The starting design is a nanobody (VHH) that sits against a mostly β-strand surface of a 3-N-acetylglucosaminyltransferase family protein from Striga. The target sequence may be just one domain of that protein.

Target: MARGKITLLPLSTLIILLLTSHTQGDERACAPTITQRLTGYAIMGNPQWEVTIWMGCHCDIYNLVVSCAFFGSTDPKTNPGIIQKYVENLCLINQGYPLYGYMAYKFTYAWHRVEMTPDLFELNCTNY

Starting design: EVQLVESGGGLVQAGGSLRLSCVASGITSNHFLIAWYRQPPGNERDWVATILSSGSRYADSVKGRFTVSRDNAKNTLYLQMNSLEPEDTATYYCWDVRRNIWGQGTLVTVSS

The two are predicted to dock like this:
Amino acid sequence: MARGKITLLPLSTLIILLLTSHTQGDERACAPTITQRLTGYAIMGNPQWEVTIWMGCHCDIYNLVVSCAFFGSTDPKTNPGIIQKYVENLCLINQGYPLYGYMAYKFTYAWHRVEMTPDLFELNCTNY
Amino acid sequence: EVQLVESGGGLVQAGGSLRLSCVASGITSNHFLIAWYRQPPGNERDWVATILSSGSRYADSVKGRFTVSRDNAKNTLYLQMNSLEPEDTATYYCWDVRRNIWGQGTLVTVSS
């Protein structure tokens, strides 16, 4: 029993777990990155910002919620399908639909700069 | 096609506890964002709590007293409410933000 059971789960199983753990650790480190830049345009007196949300891995993000204290926009291209106030100081991105890995998701808004950081989300890394 | 049904409300003394349930039916995916809200008598609906796999968030008025949890196998959200105060008296709702769908609500009354 002990010889047979332990022999079936020896060093190779440990190596696989370590490799898998390292890979999953990289996937857990695949938190979305949010950056913003001024476009150089203004809309109704408010500077326009381009937001880029990016994942440097193959995981998809579902139900992405970002901090967005006092978010607003005078940019007519900004709409609830892209970003909408959800609850106090939190905004829902893309109506919770997936943002796909290795693809940039971009949108604009026109307001004072709103600090946006990822707050709540779900990752799905089973597509690969 | 998605329906939300809350349950577990009732009358409780101040300092007591209740556990609410929100069952989501008609779901074809686990990618729903469902949050707890409450509507005190004569007031607007206020956010209470949200949970996703990455964590949970709470309104300041309930932090430390309420705990939200989720059972994905049953498509059910729970709200454990401890140290209840009369100000917690409200109808409690689940909200599916993507579909803008509310449940029917469950009444919680906290007596002094």

Numbering runs sequentially along each chain and follows no antibody scheme. Every structure and binding outcome described here is a computational prediction, not a measurement.

The binder's Leu33, Thr50, Trp95 and Val97 gather around target Tyr86, with Thr50 hydrogen bonding to it. From the framework, Tyr37 bonds to the backbone of that tyrosine and Trp47 rests on target Val87. CDR2 follows target residues 119 to 122: binder Leu52 lies against target Asn63, Leu120, Phe121 and Glu122, and Ser54 bonds to the backbone of target Phe121. Binder Arg57 and Arg70 form salt bridges with target Asp119 and Glu122, respectively. In CDR1, His31 leans on target Tyr62, while Arg98 in CDR3 bonds to target Asn63 and the backbone of target Gln95 and Gly96.

Trial 1 makes the mutation Phe32Leu, and the variant is predicted to bind about as well as the starting design. Either side chain at this CDR1 position only grazes target Asn63, so the ring probably contributes little to the interface. The mutation is not carried forward.

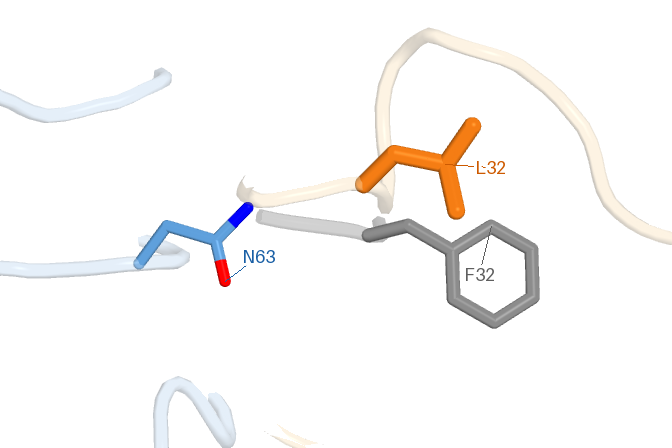
Phe32Leu beside target Asn63, with the old side chain in gray, the new one in orange and target residues in blue, as in all the close-ups. Only one of the repeated predictions is pictured each time, with dashes for its possible hydrogen bonds; only those that persist from model to model count as bonds in the text.

In trial 2, His31Leu/Phe32Leu/Leu52Lys behaves in the prediction as a severely compromised binder. It cannot be placed reliably on the target, so its contacts are unknown. Phe32Leu was neutral alone, which casts suspicion on the other two. Leu31 removes the ring that met target Tyr62, and Lys52 brings a charge to a site partly lined by target Leu120 and Phe121.

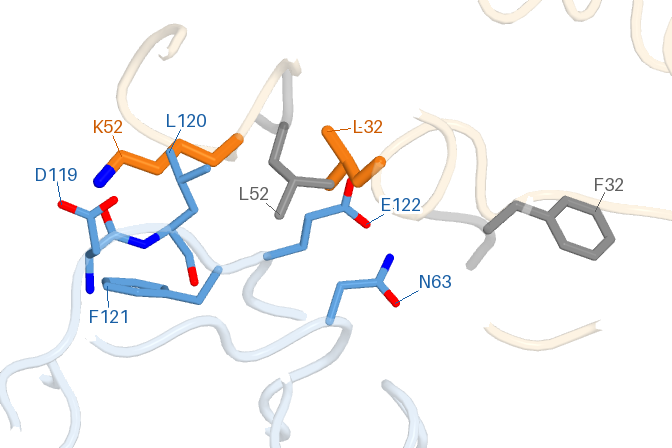
Leu52Lys and Phe32Leu, laid onto the earlier design's pose, with target Asn63 and Asp119 to Glu122.

Trial 3 examines Leu33Ile, and predicted binding is greatly diminished. Binder Leu33 lies against target Tyr86 and Leu92, whereas the variant finds no dependable binding position. The two side chains are equally large and both hydrophobic, so shape is the likely issue: isoleucine branches right next to the backbone, where there may be no room.

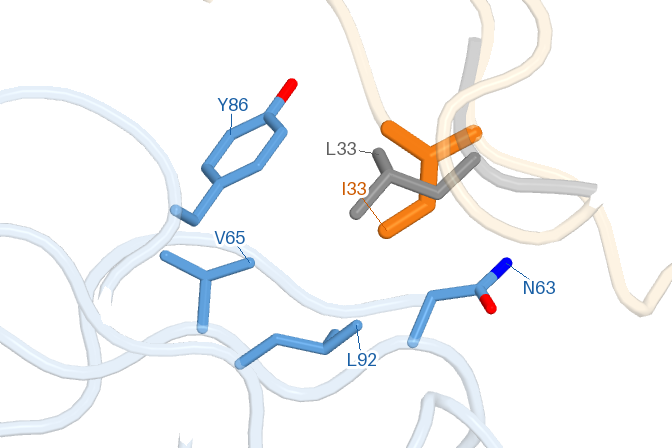
Leu33Ile with target Asn63, Val65, Tyr86 and Leu92.

Trial 4 brings Ala35Thr/Leu52Arg, probably far looser than the best design so far. No convincing complex emerges. Arg52, like lysine before it, may be a poor substitute for a nonpolar side chain beside target Leu120 and Phe121, even with target Glu122 nearby. Binder Ala35 only brushes target Tyr86, but the larger threonine could also be responsible.

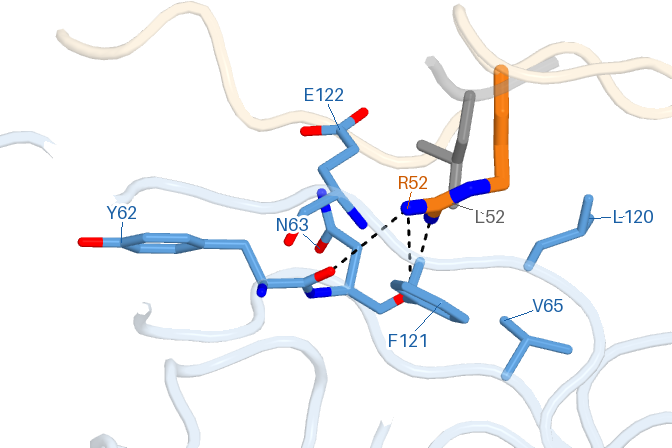
Leu52Arg with target Tyr62, Asn63, Val65 and Leu120 to Glu122.

Trial 5 sets His31Tyr against the best design so far, and it wins on predicted affinity. The tyrosine keeps the contact with target Tyr62 and also reaches target Pro98. Binder Asn30 now meets target Tyr62 too, and Ser53 gains hydrogen bonds to target Glu122 through both backbone and side chain. The larger ring seems to cover more of this surface and help neighbouring residues settle. Tyr31 is carried forward.

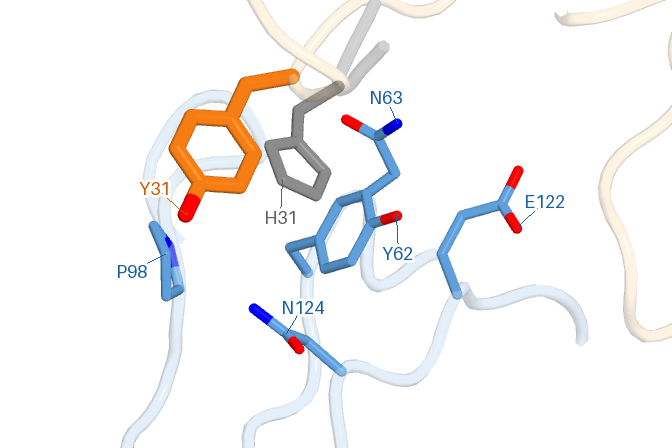
His31Tyr with target Tyr62, Asn63, Pro98, Glu122 and Asn124.

With Ser53Asp in place in trial 6, the binder is expected to hold the target less well. The serine hydroxyl in CDR2 bonds to target Glu122 and to the backbone of target Phe121. Aspartate keeps only the bond from its own backbone to Glu122 and sets a negative charge beside that acidic residue, a likely source of repulsion. Binder Arg98 also loses its bond to the backbone of target Gln95.

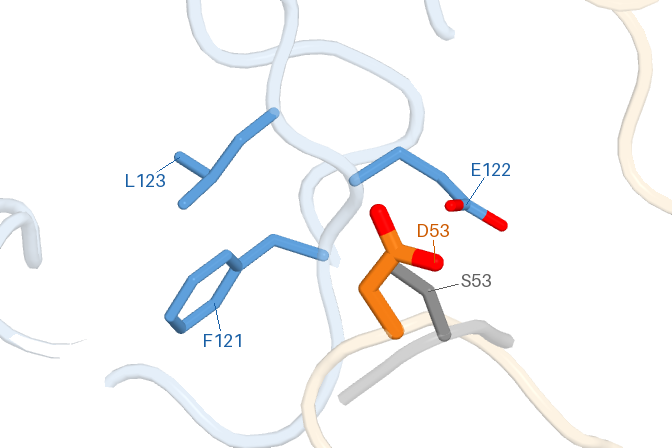
Ser53Asp with target Phe121, Glu122 and Leu123.

Trial 7 makes Asn30Lys/Leu33Phe/Ser53Gln, and the variant is predicted to bind more weakly than the best design so far. Lys30 gives up the close contact with target Tyr62. Phe33 stays on target Tyr86 and extends to target Asn63 and Val65. Gln53 trades the serine's side-chain bonds for one to the backbone of target Leu123. With gains and losses mixed, the decline cannot be assigned to any one mutation.

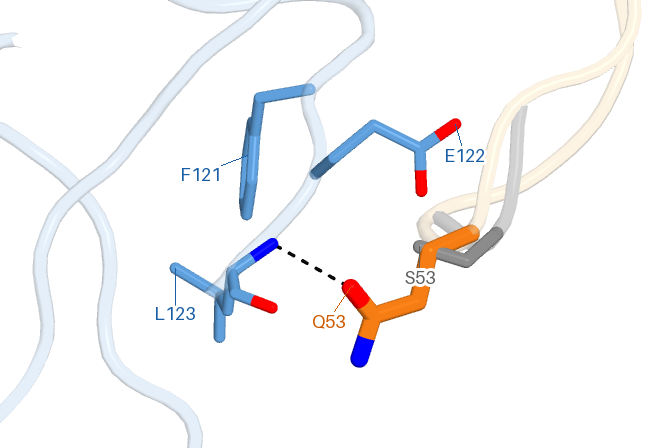
Ser53Gln with target Phe121, Glu122 and Leu123.

In trial 8, Leu33Phe/Leu52Met/Arg98Lys behaves in the prediction as an improved binder. Where Leu33 was left touching only target Tyr86, Phe33 spans target Asn63, Val65, Tyr86 and Leu92. Met52 keeps the leucine's partners. Lys98 bonds to target Asn63 and rests on target Gly96, replacing the arginine's contacts with target Gln95 and Tyr97.

Elsewhere, binder Tyr31 exchanges target Pro98 for Glu122, and binder Asn30 and Trp95 lose their contacts with target Tyr62 and Tyr86, respectively. Fuller coverage of the hydrophobic patch by Phe33 is a reasonable explanation for the gain, though it is not isolated. All three mutations are carried forward.

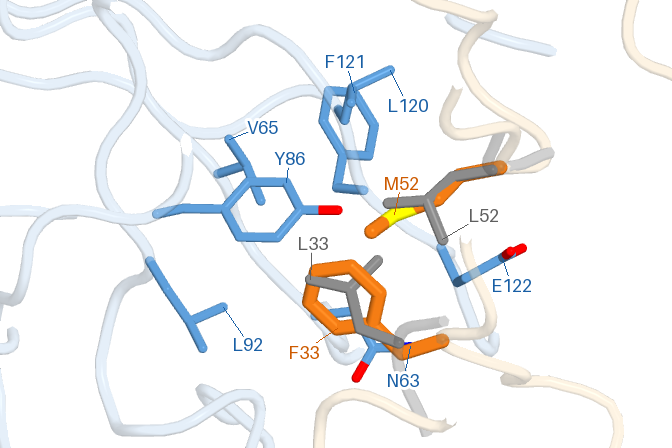
Leu52Met and Leu33Phe with target Asn63, Val65, Tyr86, Leu92 and Leu120 to Glu122.

Trial 9 examines Tyr31Met/Met52Tyr, and predicted binding is sharply reduced. The variant has no trustworthy placement. Position 31 loses the ring that lay against target Tyr62 and Glu122, while position 52 receives a bulky ring where a flexible chain fitted between target Asn63 and Leu120 to Glu122. Either change could be enough.

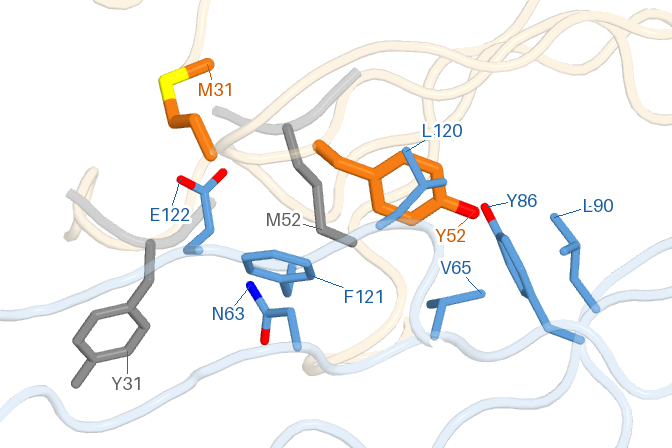
Met52Tyr and Tyr31Met, laid onto the earlier design's pose, with target Asn63, Val65, Tyr86, Leu90 and Leu120 to Glu122.

Trial 10 brings Tyr31Ser/Ser53Asp/Lys98Tyr, probably much looser than the best design so far. The prediction does not settle on a complex. Asp53 was already unfavorable alone, and here it comes with the removal of the ring at 31 and of the lysine that bonded to target Asn63. These costs may add up.

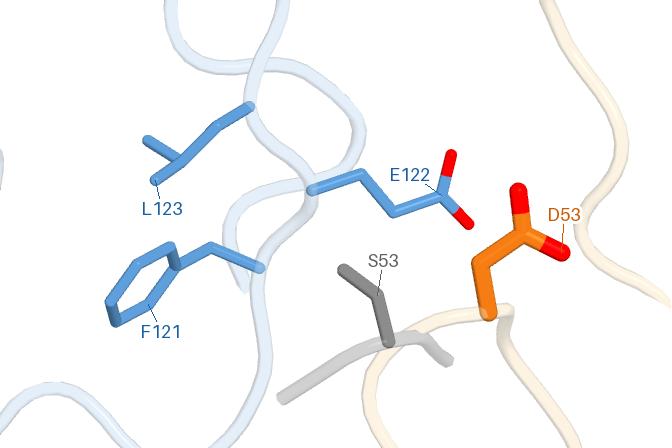
Ser53Asp with target Phe121, Glu122 and Leu123.

Trial 11 sets Thr50Ile/Met52His against the best design so far, and it loses heavily on predicted affinity. Ile50 touches target Tyr86 but has no hydroxyl to bond with it. His52 bonds to the backbone of target Asn63 and loses contact with target Glu122. The binder shifts: Tyr31 leaves target Tyr62 and Glu122, and Ser53 loses its bond to the backbone of target Phe121. A regained bond from binder Tyr37 to the backbone of target Tyr86 apparently does not compensate.

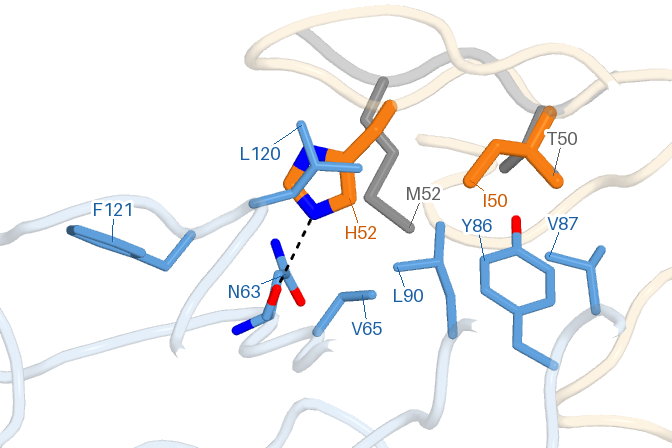
Met52His and Thr50Ile, with the old binder laid onto the new pose, among target Asn63, Val65, Tyr86, Val87, Leu90, Leu120 and Phe121.

With Ser54Lys in place in trial 12, the binder is expected to hold the target far less well. Ser54 lies against target Leu120 and Phe121 and bonds to the Phe121 backbone through both its own backbone and its hydroxyl. The variant cannot be positioned with any certainty. A long, charged side chain probably cannot reproduce such a close-range fit.

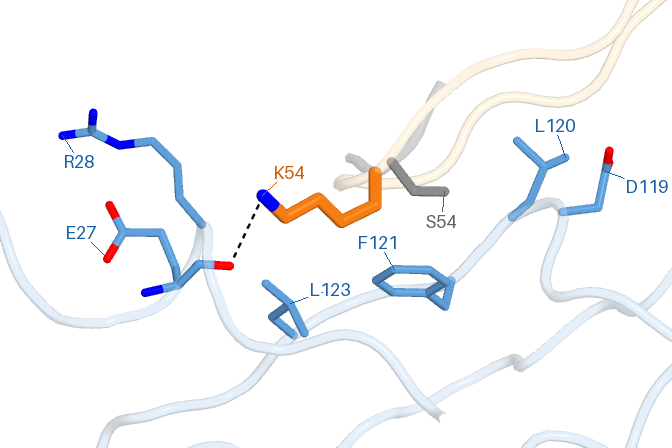
Ser54Lys with target Glu27, Arg28, Asp119, Leu120, Phe121 and Leu123.

Trial 13 makes Met52Leu/Ser53Asn/Ser54Thr, and the variant is predicted to bind much more weakly. Leu52 has the same partners as methionine. Asn53 touches target Glu122 but makes none of the serine's hydrogen bonds. Thr54 keeps the side-chain bond to the backbone of target Phe121, although the backbone-to-backbone bond disappears. Binder Tyr31 also loses target Glu122. Weaker anchoring of CDR2 may outweigh the contacts gained by binder Tyr37 and Lys98, but no single mutation can be blamed.

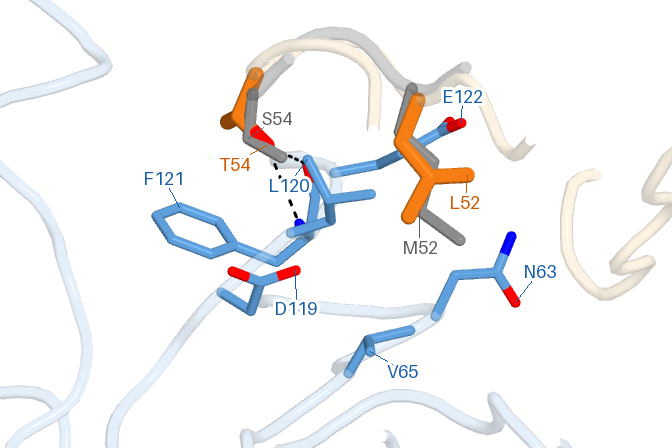
Met52Leu and Ser54Thr with target Asn63, Val65 and Asp119 to Glu122.

In trial 14, Ser53Arg/Ser54Val/Val97Gly behaves in the prediction as a badly compromised binder. No reliable arrangement is found. The mutations remove the hydroxyls that bond to target Phe121 and Glu122, along with the CDR3 side chain resting on target Tyr86. Any attraction between Arg53 and target Glu122 seems insufficient to rescue this combination.

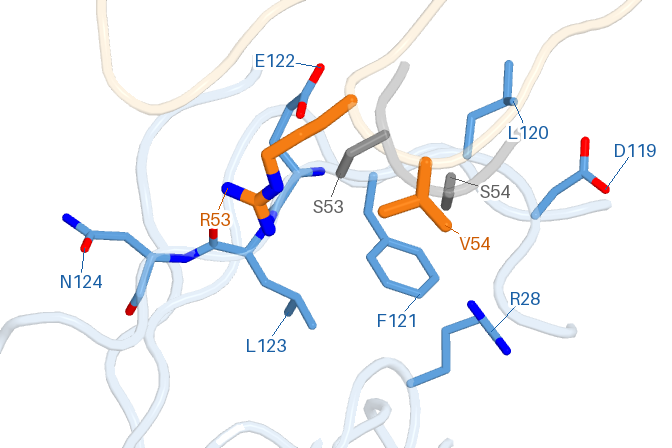
Ser53Arg and Ser54Val, laid onto the earlier design's pose, with target Arg28 and Asp119 to Asn124.

Trial 15 examines Ser53Leu/Arg57Tyr/Ala59Asn, and predicted binding falls steeply. The variant's position on the target is unresolved. Leucine has no side-chain group for hydrogen bonding, and tyrosine cannot replace the salt bridge from Arg57 to target Asp119. Both are plausible costs. Binder Ala59 only skims target Glu88, so the effect of changing it is harder to judge.

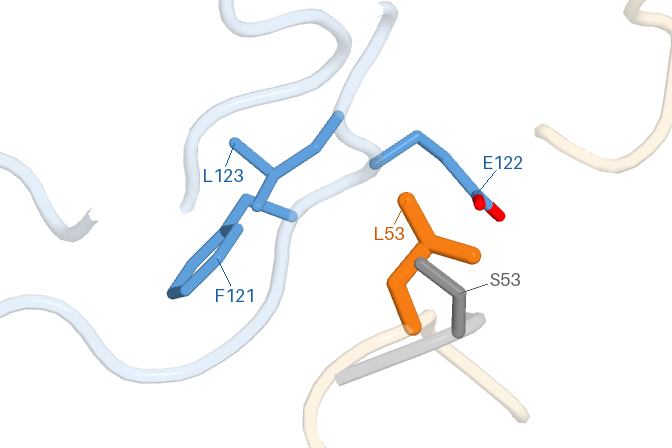
Ser53Leu, laid onto the earlier design's pose, with target Phe121, Glu122 and Leu123.

Trial 16 brings Ser53Thr, probably far looser than the best design so far. Threonine keeps the hydrogen bonds to target Glu122 but loses the one to the backbone of target Phe121, and binder Tyr31 no longer touches Glu122. The added methyl may crowd the loop, but these modest changes do not fully explain so large a drop.

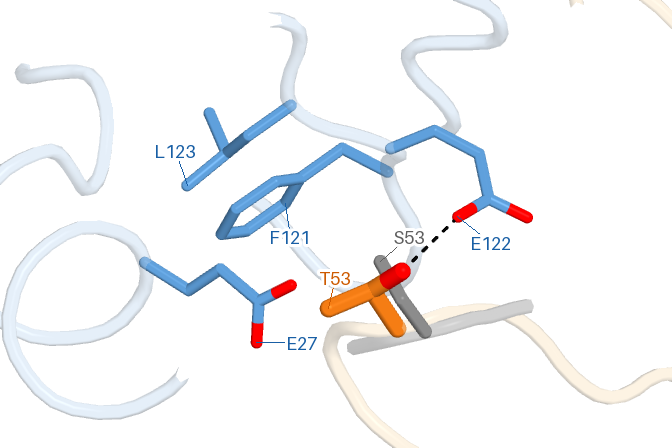
Ser53Thr with target Glu27, Phe121, Glu122 and Leu123.

Trial 17 sets Thr50Asp against the best design so far, and it loses by a wide margin on predicted affinity. Thr50 bonds to target Tyr86 and touches target Leu120, while the variant yields no credible complex. Enclosing a carboxylate between an aromatic ring and a leucine is likely to be costly, since it must shed water without gaining a countercharge.

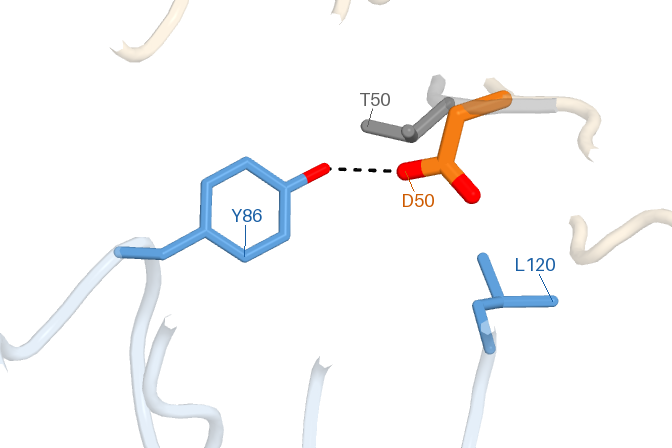
Thr50Asp with target Tyr86 and Leu120.

With Tyr31Gly/Ser53Gly/Ser56Gln in place in trial 18, the binder is expected to hold the target much less well. Gly31 makes no lasting contact, leaving target Tyr62 without the tyrosine ring. Gly53 retains only its backbone bond to target Glu122, and Gln56 stays as marginal to target Leu120 as the serine was. The missing side chains, and perhaps floppier loops, are the likeliest causes.

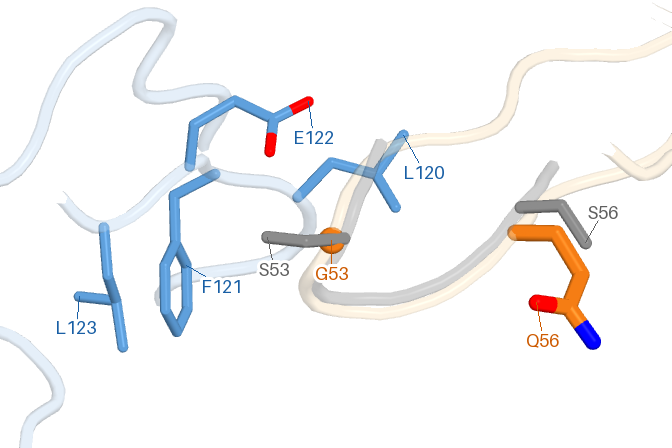
Ser53Gly and Ser56Gln with target Leu120 to Leu123.

Trial 19 makes Ser53Gln/Ser54Thr, and the variant is predicted to bind more tightly than the best design so far. Gln53 gives up the serine's side-chain bonds but keeps its backbone bond to target Glu122. It lies along target Glu122 and Leu123 and bonds to the Leu123 backbone. Thr54 preserves the backbone and hydroxyl bonds to target Phe121, though it loses contact with target Leu120.

Glutamine's length appears to extend the grip along the target backbone in a way the shorter asparagine did not. Each mutation appeared earlier in a weaker combination and neither was tried alone, so the credit belongs to the pair, and both are kept.

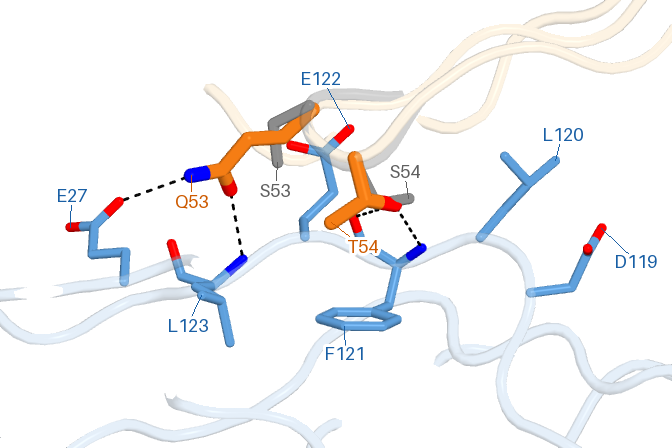
Ser53Gln and Ser54Thr with target Glu27 and Asp119 to Leu123.

The best design overall is the trial 19 variant, which carries His31Tyr/Leu33Phe/Leu52Met/Ser53Gln/Ser54Thr/Arg98Lys. It is predicted to bind far better than the starting design, and its interface is modelled with confidence.

Final design: EVQLVESGGGLVQAGGSLRLSCVASGITSNYFFIAWYRQPPGNERDWVATIMQTGSRYADSVKGRFTVSRDNAKNTLYLQMNSLEPEDTATYYCWDVKRNIWGQGTLVTVSS

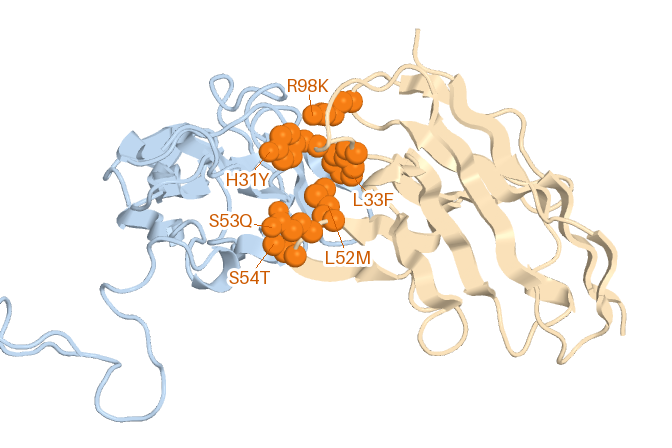
The whole final complex, with the target in pale blue, the binder in pale orange and the side chains that differ from the start as orange spheres.

On this target, the predictions favor nonpolar cover around target Tyr86 together with hydrogen bonds along target Phe121 to Leu123. Binder position 31 does best with tyrosine, which lies against target Tyr62 and Glu122 and, in the final design, bonds to target Asn124. Position 33 suits phenylalanine, spread over target Asn63, Val65, Tyr86 and Leu92, and also accepts leucine. Position 50 suits a small, neutral hydroxyl side chain that bonds to target Tyr86, and position 52 a nonpolar chain such as methionine or leucine.

At binder positions 53 and 54, the predictions favor neutral polar residues that bond to the target backbone, with glutamine and threonine the best pair tried. The final design also keeps Arg57 and Arg70 opposite target Asp119 and Glu122, Trp47 on target Val87 and Glu88, Val97 on target Tyr86, and Lys98 bonded to target Asn63. None of these was tested alone. Binder Asp60 remains close to the like-charged target Glu88, a possible liability that was not explored.

The clearest things to avoid, each predicted to weaken binding by itself, are isoleucine at binder position 33, aspartate at 50 or 53, threonine at 53 and lysine at 54. Charged or aromatic residues at 52 and loss of the ring at 31 also accompanied large predicted losses, but only in combination with other mutations.